Interviewer: What surface of the target does this nanobody cover?

Designer: It covers a patch of helix, strand and loop on a DUF2288 domain-containing protein from Cyanobacteriota, where hydrophobic side chains lie among charged ones. Every structure here is modeled, and every verdict on binding is computed from those models rather than measured.

Interviewer: The target sequence is: MGNIHEQLLEELAEVEWSDLIPHAQRDALIVVSDSLNLIEVAEAIAGDRVAQVQNWIGEKLLEKPTQEQLSDWNSHPDNLFNTLIVQPFVLIQAVV

The starting nanobody, our first parent sequence, is: QVQLQESGGGLVQPGGSLRLSCAASGFDVFLSAMSWVRQAPGEGREWVSSISPIGGNTYYADSVKGRFTIARDNVKNTLYLLMDSLKSDDTAVYYCARARDPKSLPADSWGQGTQVTVSS

The predicted pose of the binder on its target:
Amino acid sequence: MGNIHEQLLEELAEVEWSDLIPHAQRDALIVVSDSLNLIEVAEAIAGDRVAQVQNWIGEKLLEKPTQEQLSDWNSHPDNLFNTLIVQPFVLIQAVV
Amino acid sequence: QVQLQESGGGLVQPGGSLRLSCAASGFDVFLSAMSWVRQAPGEGREWVSSISPIGGNTYYADSVKGRFTIARDNVKNTLYLLMDSLKSDDTAVYYCARARDPKSLPADSWGQGTQVTVSS
Repeated sequence: MGNIHEQLLEELAEVEWSDLIPHAQRDALIVVSDSLNLIEVAEAIAGDRVAQVQNWIGEKLLEKPTQEQLSDWNSHPDNLFNTLIVQPFVLIQAVV
Repeated sequence: QVQLQESGGGLVQPGGSLRLSCAASGFDVFLSAMSWVRQAPGEGREWVSSISPIGGNTYYADSVKGRFTIARDNVKNTLYLLMDSLKSDDTAVYYCARARDPKSLPADSWGQGTQVTVSS
């Protein structure tokens, strides 16, 4: 039982880049801008708030990783990311 | 720019199956709401199926539920419609579209269409 917000809070994890590499290799990562709340984004996707999600994508607040980001992160595999799974994708947001 | 190209249509007998493909360029299929819409001769366009961005929730018109499956391929940037148990009423030109709302007719981008004909 429980609502989606509580479930997402329980699933929120801090993960090293080294553990995210397999998801990058299958092109499953979505980078969430630090201006957004990761739980809110996951809720909008799970709740099928299509207009809101498409607005964030159009403003480049949700994007696939760039080659420059991947190169940088591969050089620093202990970088930490807040992570939520929204199958088949993994949402990531850099820990500041 | 944004382009959509449907393929995979053809002539099949009732009960048959087809897989339609929609190759997309200029945008990411996985980051967009995508729809299949069909138009029979002399009729308006009818929404068939949609898939939500990222999470991939799927939606179907009652007339096709249980027979059709919408799918996407991230690597090929392609949308699919797998059609089983085809009926004569499924005869139409099928279009893929980038949609603003997964349950309504899209107002954004459309392909050229692919003809599906179900006849004995």

Numbering runs sequentially along each chain, without an antibody scheme. How does the nanobody fare with D28Y and A33Q in CDR1?

Designer: Asp28 only grazes target Lys64, and Ala33 just reaches target Val50 and Gln54. The mutant scores below the parent sequence. It has no reliable modeled placement, so contacts cannot tell us which replacement is responsible.

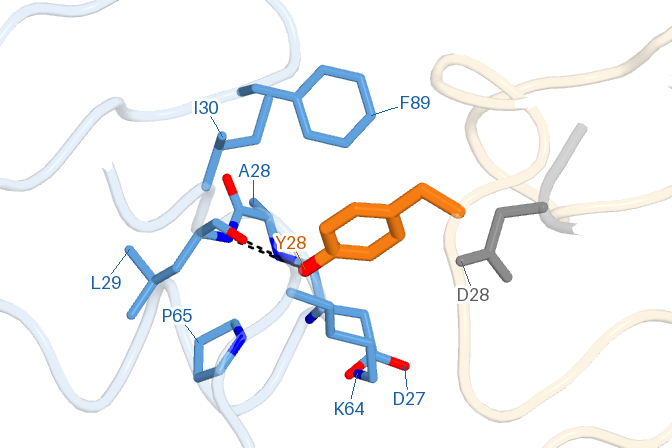
D28Y near target Asp27, Lys64 and Phe89, with the old side chain gray, the new one orange and target residues blue. In every panel, a dashed line is a polar contact in that particular model; the description keeps to bonds found in a majority of the models.

Interviewer: What about A33I with S52T?

Designer: Ala33 has only those faint contacts, while Ser52 in CDR2 hydrogen-bonds to target Asp48. This pair is favored by the calculation and carried forward. Ile33 rests against target Val50 and Gln54, and Thr52 keeps the hydrogen bond while also meeting Val50. Binder Pro53 shifts from Val50 to target Ile57. The branched side chains probably cover the valine more fully, though their contributions are not separated here.

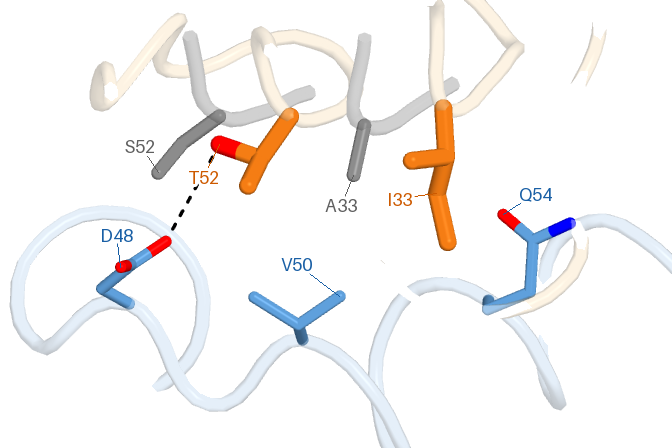
S52T and A33I beside target Asp48, Val50 and Gln54.

Interviewer: And F30A?

Designer: Phe30 in CDR1 lies against target Phe89. The mutant is predicted to bind far better and becomes the parent sequence. Ala30 still touches Phe89. The contacts alone do not explain the gain, but a methyl group may let the loop settle where a ring crowds it.

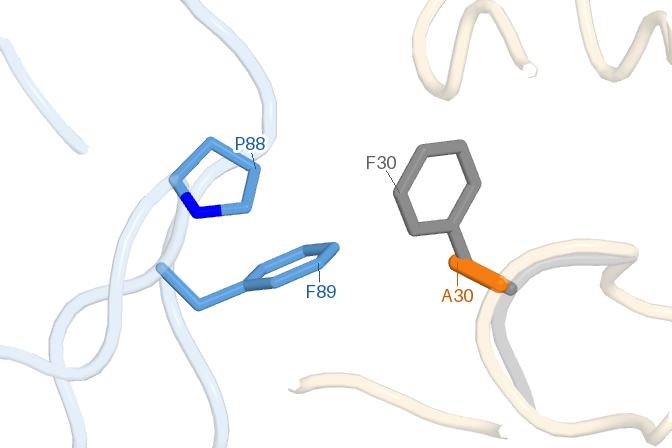
F30A beside target Pro88 and Phe89.

Interviewer: What does T52Y do?

Designer: Thr52 leans on target Val50. The replacement is disfavored by the calculation. Tyrosine still meets Val50, but binder Asn74, in the framework, loses hydrogen bonds to target Lys64 and the backbone of target Asp27. Accommodating the ring may shift the whole nanobody.

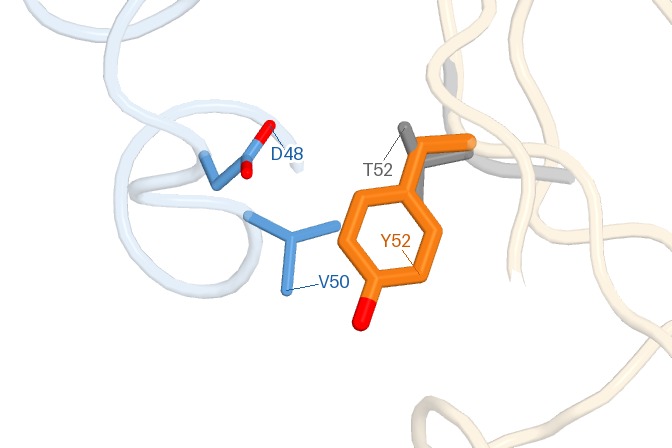
T52Y with target Asp48 and Val50.

Interviewer: How about I54L and Y59F, both in CDR2?

Designer: Ile54 nestles among target Ile30, Ile45 and Phe89, while Tyr59 touches and hydrogen-bonds to target Asp48. This mutant is predicted to bind worse. Leu54 keeps those hydrophobic neighbors and adds target Ile57, but Phe59 hardly reaches Asp48, and the same Asn74 bonds disappear. Either the missing hydroxyl or leucine's different branching could be responsible.

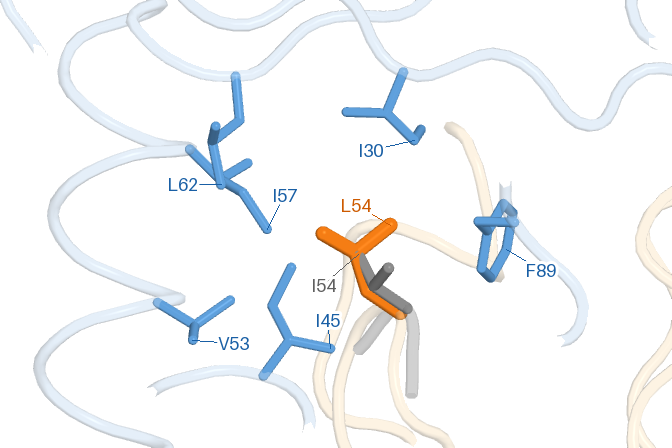
I54L among target Ile30, Ile45, Ile57 and Phe89.

Interviewer: What happens with D28W?

Designer: In the current parent sequence, Asp28 sits against target Lys64 and forms a salt bridge with it. The mutant scores far below that parent and has no dependable binding pose. Tryptophan removes the negative charge and adds bulk, and both may matter.

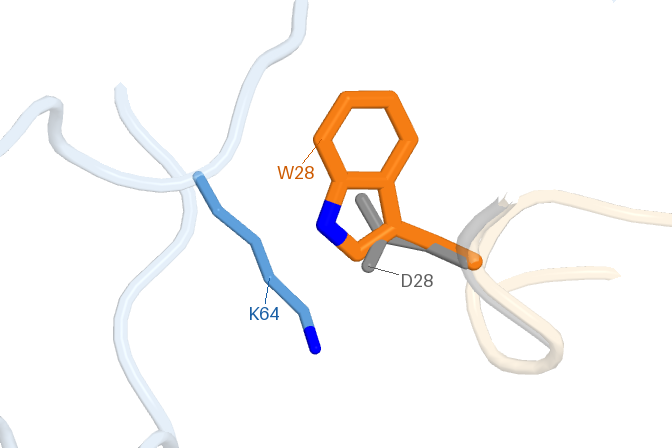
D28W near target Lys64, with the mutant laid onto the parent's pose.

Interviewer: And D28E, T52S and P53F together?

Designer: Asp28 pairs with target Lys64, Thr52 touches target Val50, and Pro53 in CDR2 touches target Ile57. The calculation disfavors the combination. Glu28 preserves the salt bridge, Ser52 bonds to target Asp48 but leaves Val50, and Phe53 spreads over target Val53, Gln54 and Ile57. Meanwhile binder Ile33 loses Gln54, and the Asn74 bonds go again. The ring's added contacts apparently fail to offset the losses.

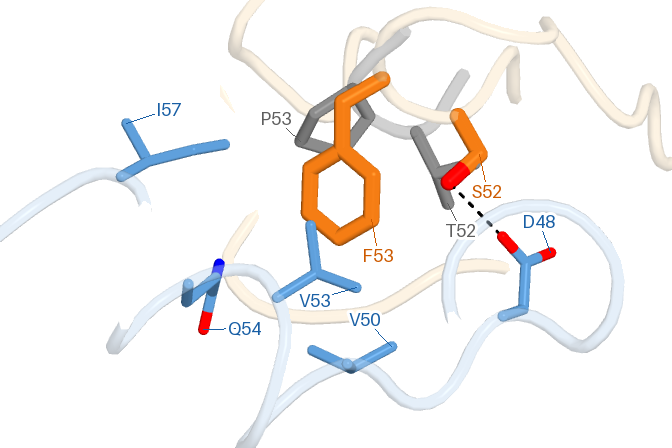
P53F and T52S with target Asp48, Val50, Val53, Gln54 and Ile57.

Interviewer: Where does I54V with G55S land?

Designer: Ile54 contacts target Ile30, Ile45 and Phe89, and neighboring Gly55 brushes target Ile45, Val86 and Gln87. The mutant scores about level with the parent sequence, which we keep. Val54 retains isoleucine's partners, Ser55 meets Ile45, and both Ser55 and Thr52 bond to target Asp48. Binder Pro53 and Tyr59 lose some packing, so gains and losses may cancel.

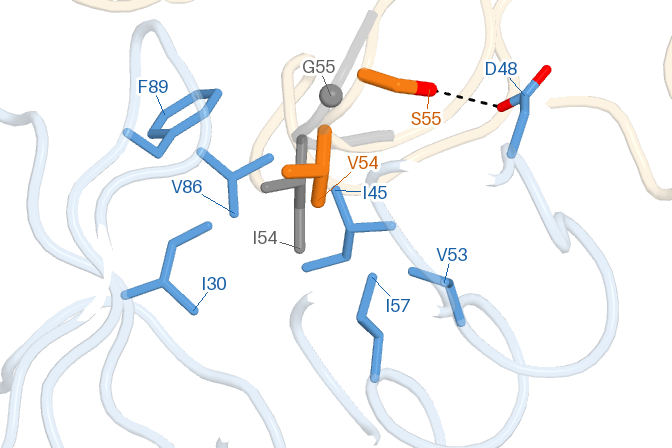
I54V and G55S among target Ile30, Ile45, Asp48 and Phe89.

Interviewer: What about I33L, G55F and Y59F?

Designer: Ile33 covers target Val50 and Gln54, Gly55 skims the surface around target Ile45, and Tyr59 bonds to target Asp48. Predicted binding is far worse. Phe55 reaches target Ile45, Ala46 and Val86, and binder Thr52 gains a bond to Asp48, but Leu33 loses Gln54 and Phe59 cannot make tyrosine's hydrogen bond. Both mutants containing Y59F fall behind, suggesting that the hydroxyl matters, although neither isolates it.

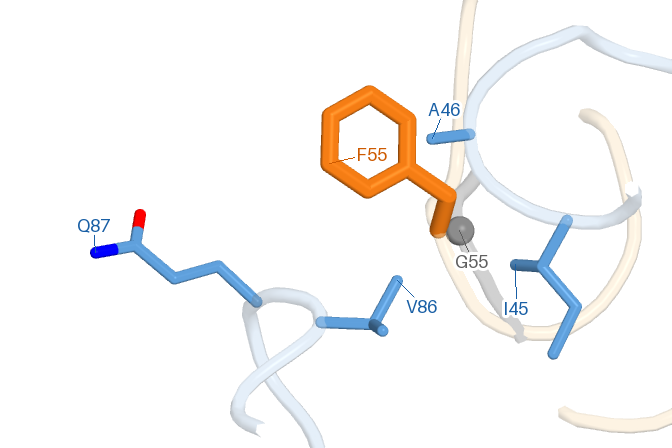
G55F beside target Ile45, Ala46, Val86 and Gln87.

Interviewer: Take D28Q, T52A and Y59I. How do they compare?

Designer: The old residues engage target Lys64, Val50 and Asp48, respectively. This mutant is strongly disfavored by the calculation. None of the new side chains holds a consistent target contact, plausibly because glutamine lacks the charge, alanine the reach and isoleucine the hydroxyl.

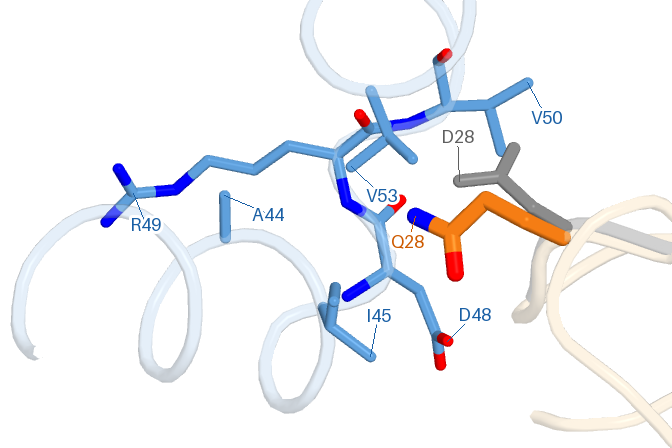
D28Q with the parent laid onto the mutant's pose, showing target Ile45, Asp48, Arg49 and Val50.

Interviewer: And I54M, G55Y and N57L, all in CDR2?

Designer: Ile54 and Gly55 face the patch around target Ile45, while Asn57 touches and hydrogen-bonds to target Asp48. The mutant scores far below the parent sequence, and its placement is uncertain. Crowding and the loss of a polar partner for Asp48 are possible causes.

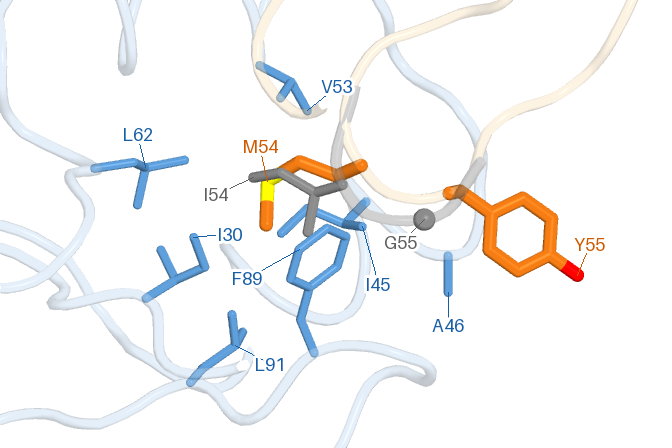
I54M and G55Y near target Ile30, Ile45, Ala46 and Phe89.

Interviewer: What about D28T alone?

Designer: Asp28 supplies the salt bridge to target Lys64. With threonine, the nanobody is predicted to bind much worse, and no trustworthy pose emerges. Since a small neutral residue suffers as tryptophan does, lost charge is a likelier shared explanation than bulk.

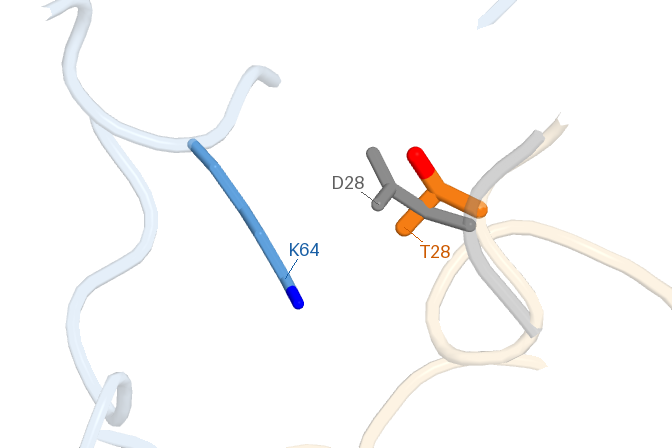
D28T near target Lys64, with the mutant superimposed on the parent's pose.

Interviewer: How do G55A, N57D and R100Q fare?

Designer: Gly55 lightly touches target Ile45, Asn57 bonds to target Asp48, and Arg100 in CDR3 has no lasting target contact. The mutant scores above the parent sequence and takes its place. Ala55 presses against Ile45, Gln100 grazes target Gln54, and binder Thr52 gains a bond to Asp48, while binder Ile54 and Tyr59 lose some packing. Asp57 lies against Asp48, although like charges should repel. The other changes may outweigh that cost, but no single replacement can take the credit.

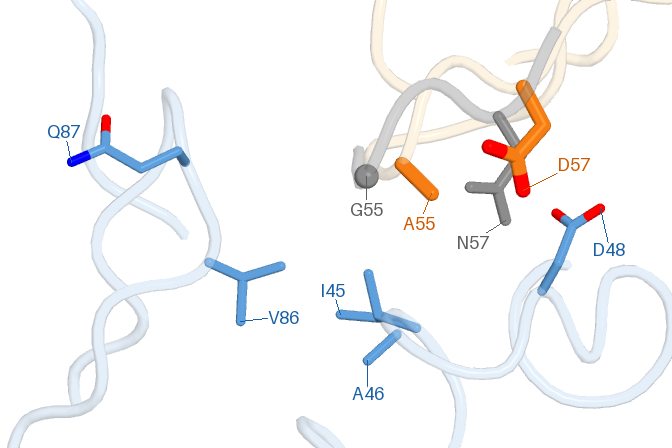
N57D and G55A with target Ile45, Ala46 and Asp48.

Interviewer: What comes of D28P, I33D and D57E?

Designer: Asp28 pairs with target Lys64, Ile33 covers target Val50 and Gln54, and Asp57 adjoins target Asp48. The calculation heavily disfavors this mutant and cannot place it reliably. Losing the salt bridge, constraining the loop with proline and putting a charge beside valine could all contribute.

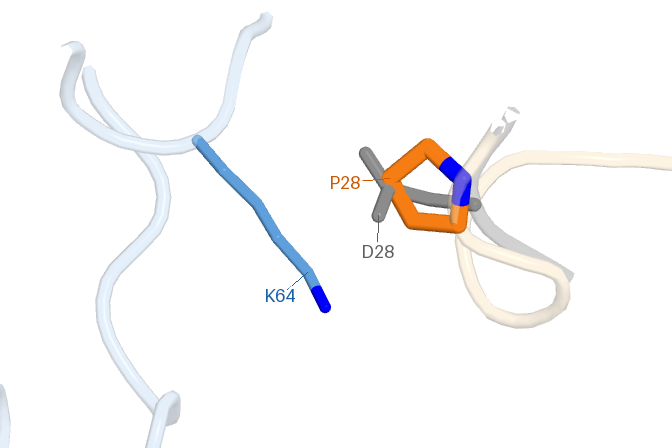
D28P near target Lys64, with the mutant overlaid on the parent's pose.

Interviewer: And D28Q, I33K and I54F?

Designer: Asp28 and Ile33 have those same partners, and Ile54 now contacts target Ile45 and Phe89. The mutant is predicted to bind far worse. Without a credible pose, I can only infer that the missing acid, a lysine facing hydrophobic surface or an oversized ring is costly.

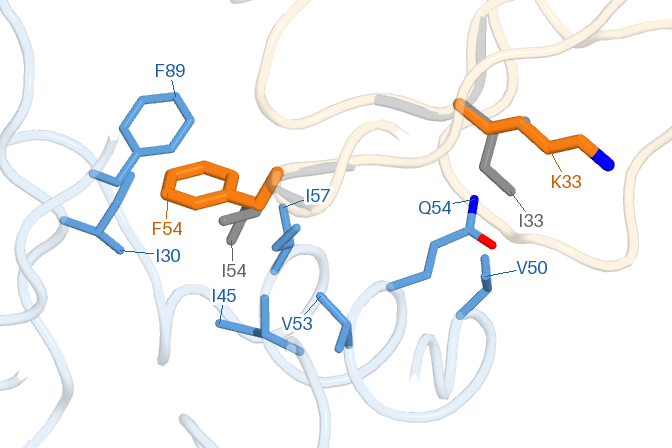
I54F and I33K near target Ile45, Val50, Gln54 and Phe89, with the mutant laid onto the parent's pose.

Interviewer: What does T52S do by itself?

Designer: Thr52 both bonds to target Asp48 and touches target Val50. Serine scores far below it. The hydrogen bond survives but the Val50 contact disappears, suggesting that threonine's methyl group matters greatly here.

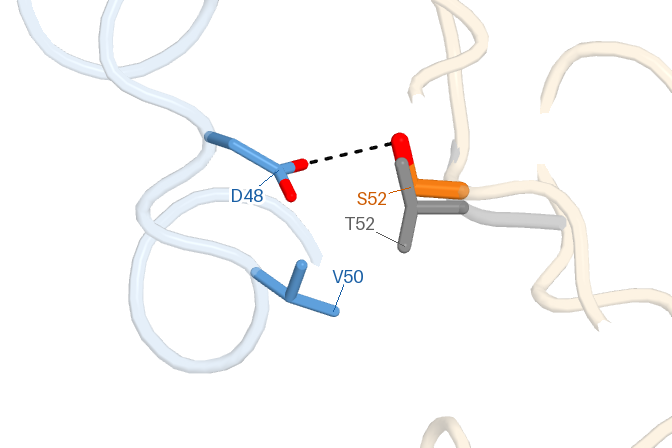
T52S beside target Asp48 and Val50.

Interviewer: Which design comes out best overall?

Designer: The one carrying F30A, A33I, S52T, G55A, N57D and R100Q. It is predicted to bind far better than the start, with a confidently modeled interface.

Its sequence is: QVQLQESGGGLVQPGGSLRLSCAASGFDVALSIMSWVRQAPGEGREWVSSITPIAGDTYYADSVKGRFTIARDNVKNTLYLLMDSLKSDDTAVYYCARAQDPKSLPADSWGQGTQVTVSS

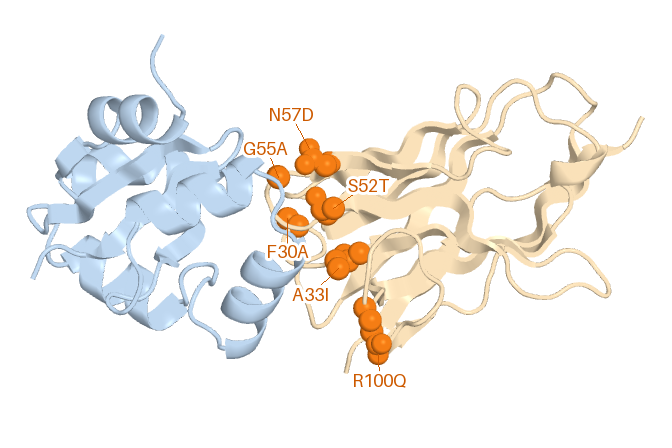
The final complex, with the target pale blue, the binder pale orange and side chains that differ from the start as orange spheres.

Interviewer: So what does this target want from a binder?

Designer: The predictions favor compact side chains on CDR1 and CDR2, with well-placed polar partners. In CDR1, that means an acid at 28 for target Lys64, alanine at 30 against target Phe89, and isoleucine at 33 over target Val50 and Gln54, with binder Leu31 resting on target Ile57.

In CDR2, they favor threonine at 52 to reach both target Asp48 and Val50, isoleucine or perhaps valine at 54, a small residue at 55 beside target Ile45, and tyrosine at 59 for Asp48. The binder's Asp57 and Gln100 are supported only as part of a combination.

They argue against removing the charge at binder position 28, trimming Thr52, or putting large rings at 30 or 52 through 55, though the evidence at 53 through 55 comes from combined replacements. They also favor keeping the framework hydrogen bonds from Asn74 to target Asp27 and Lys64, since extra local contact may not pay for what it disturbs elsewhere.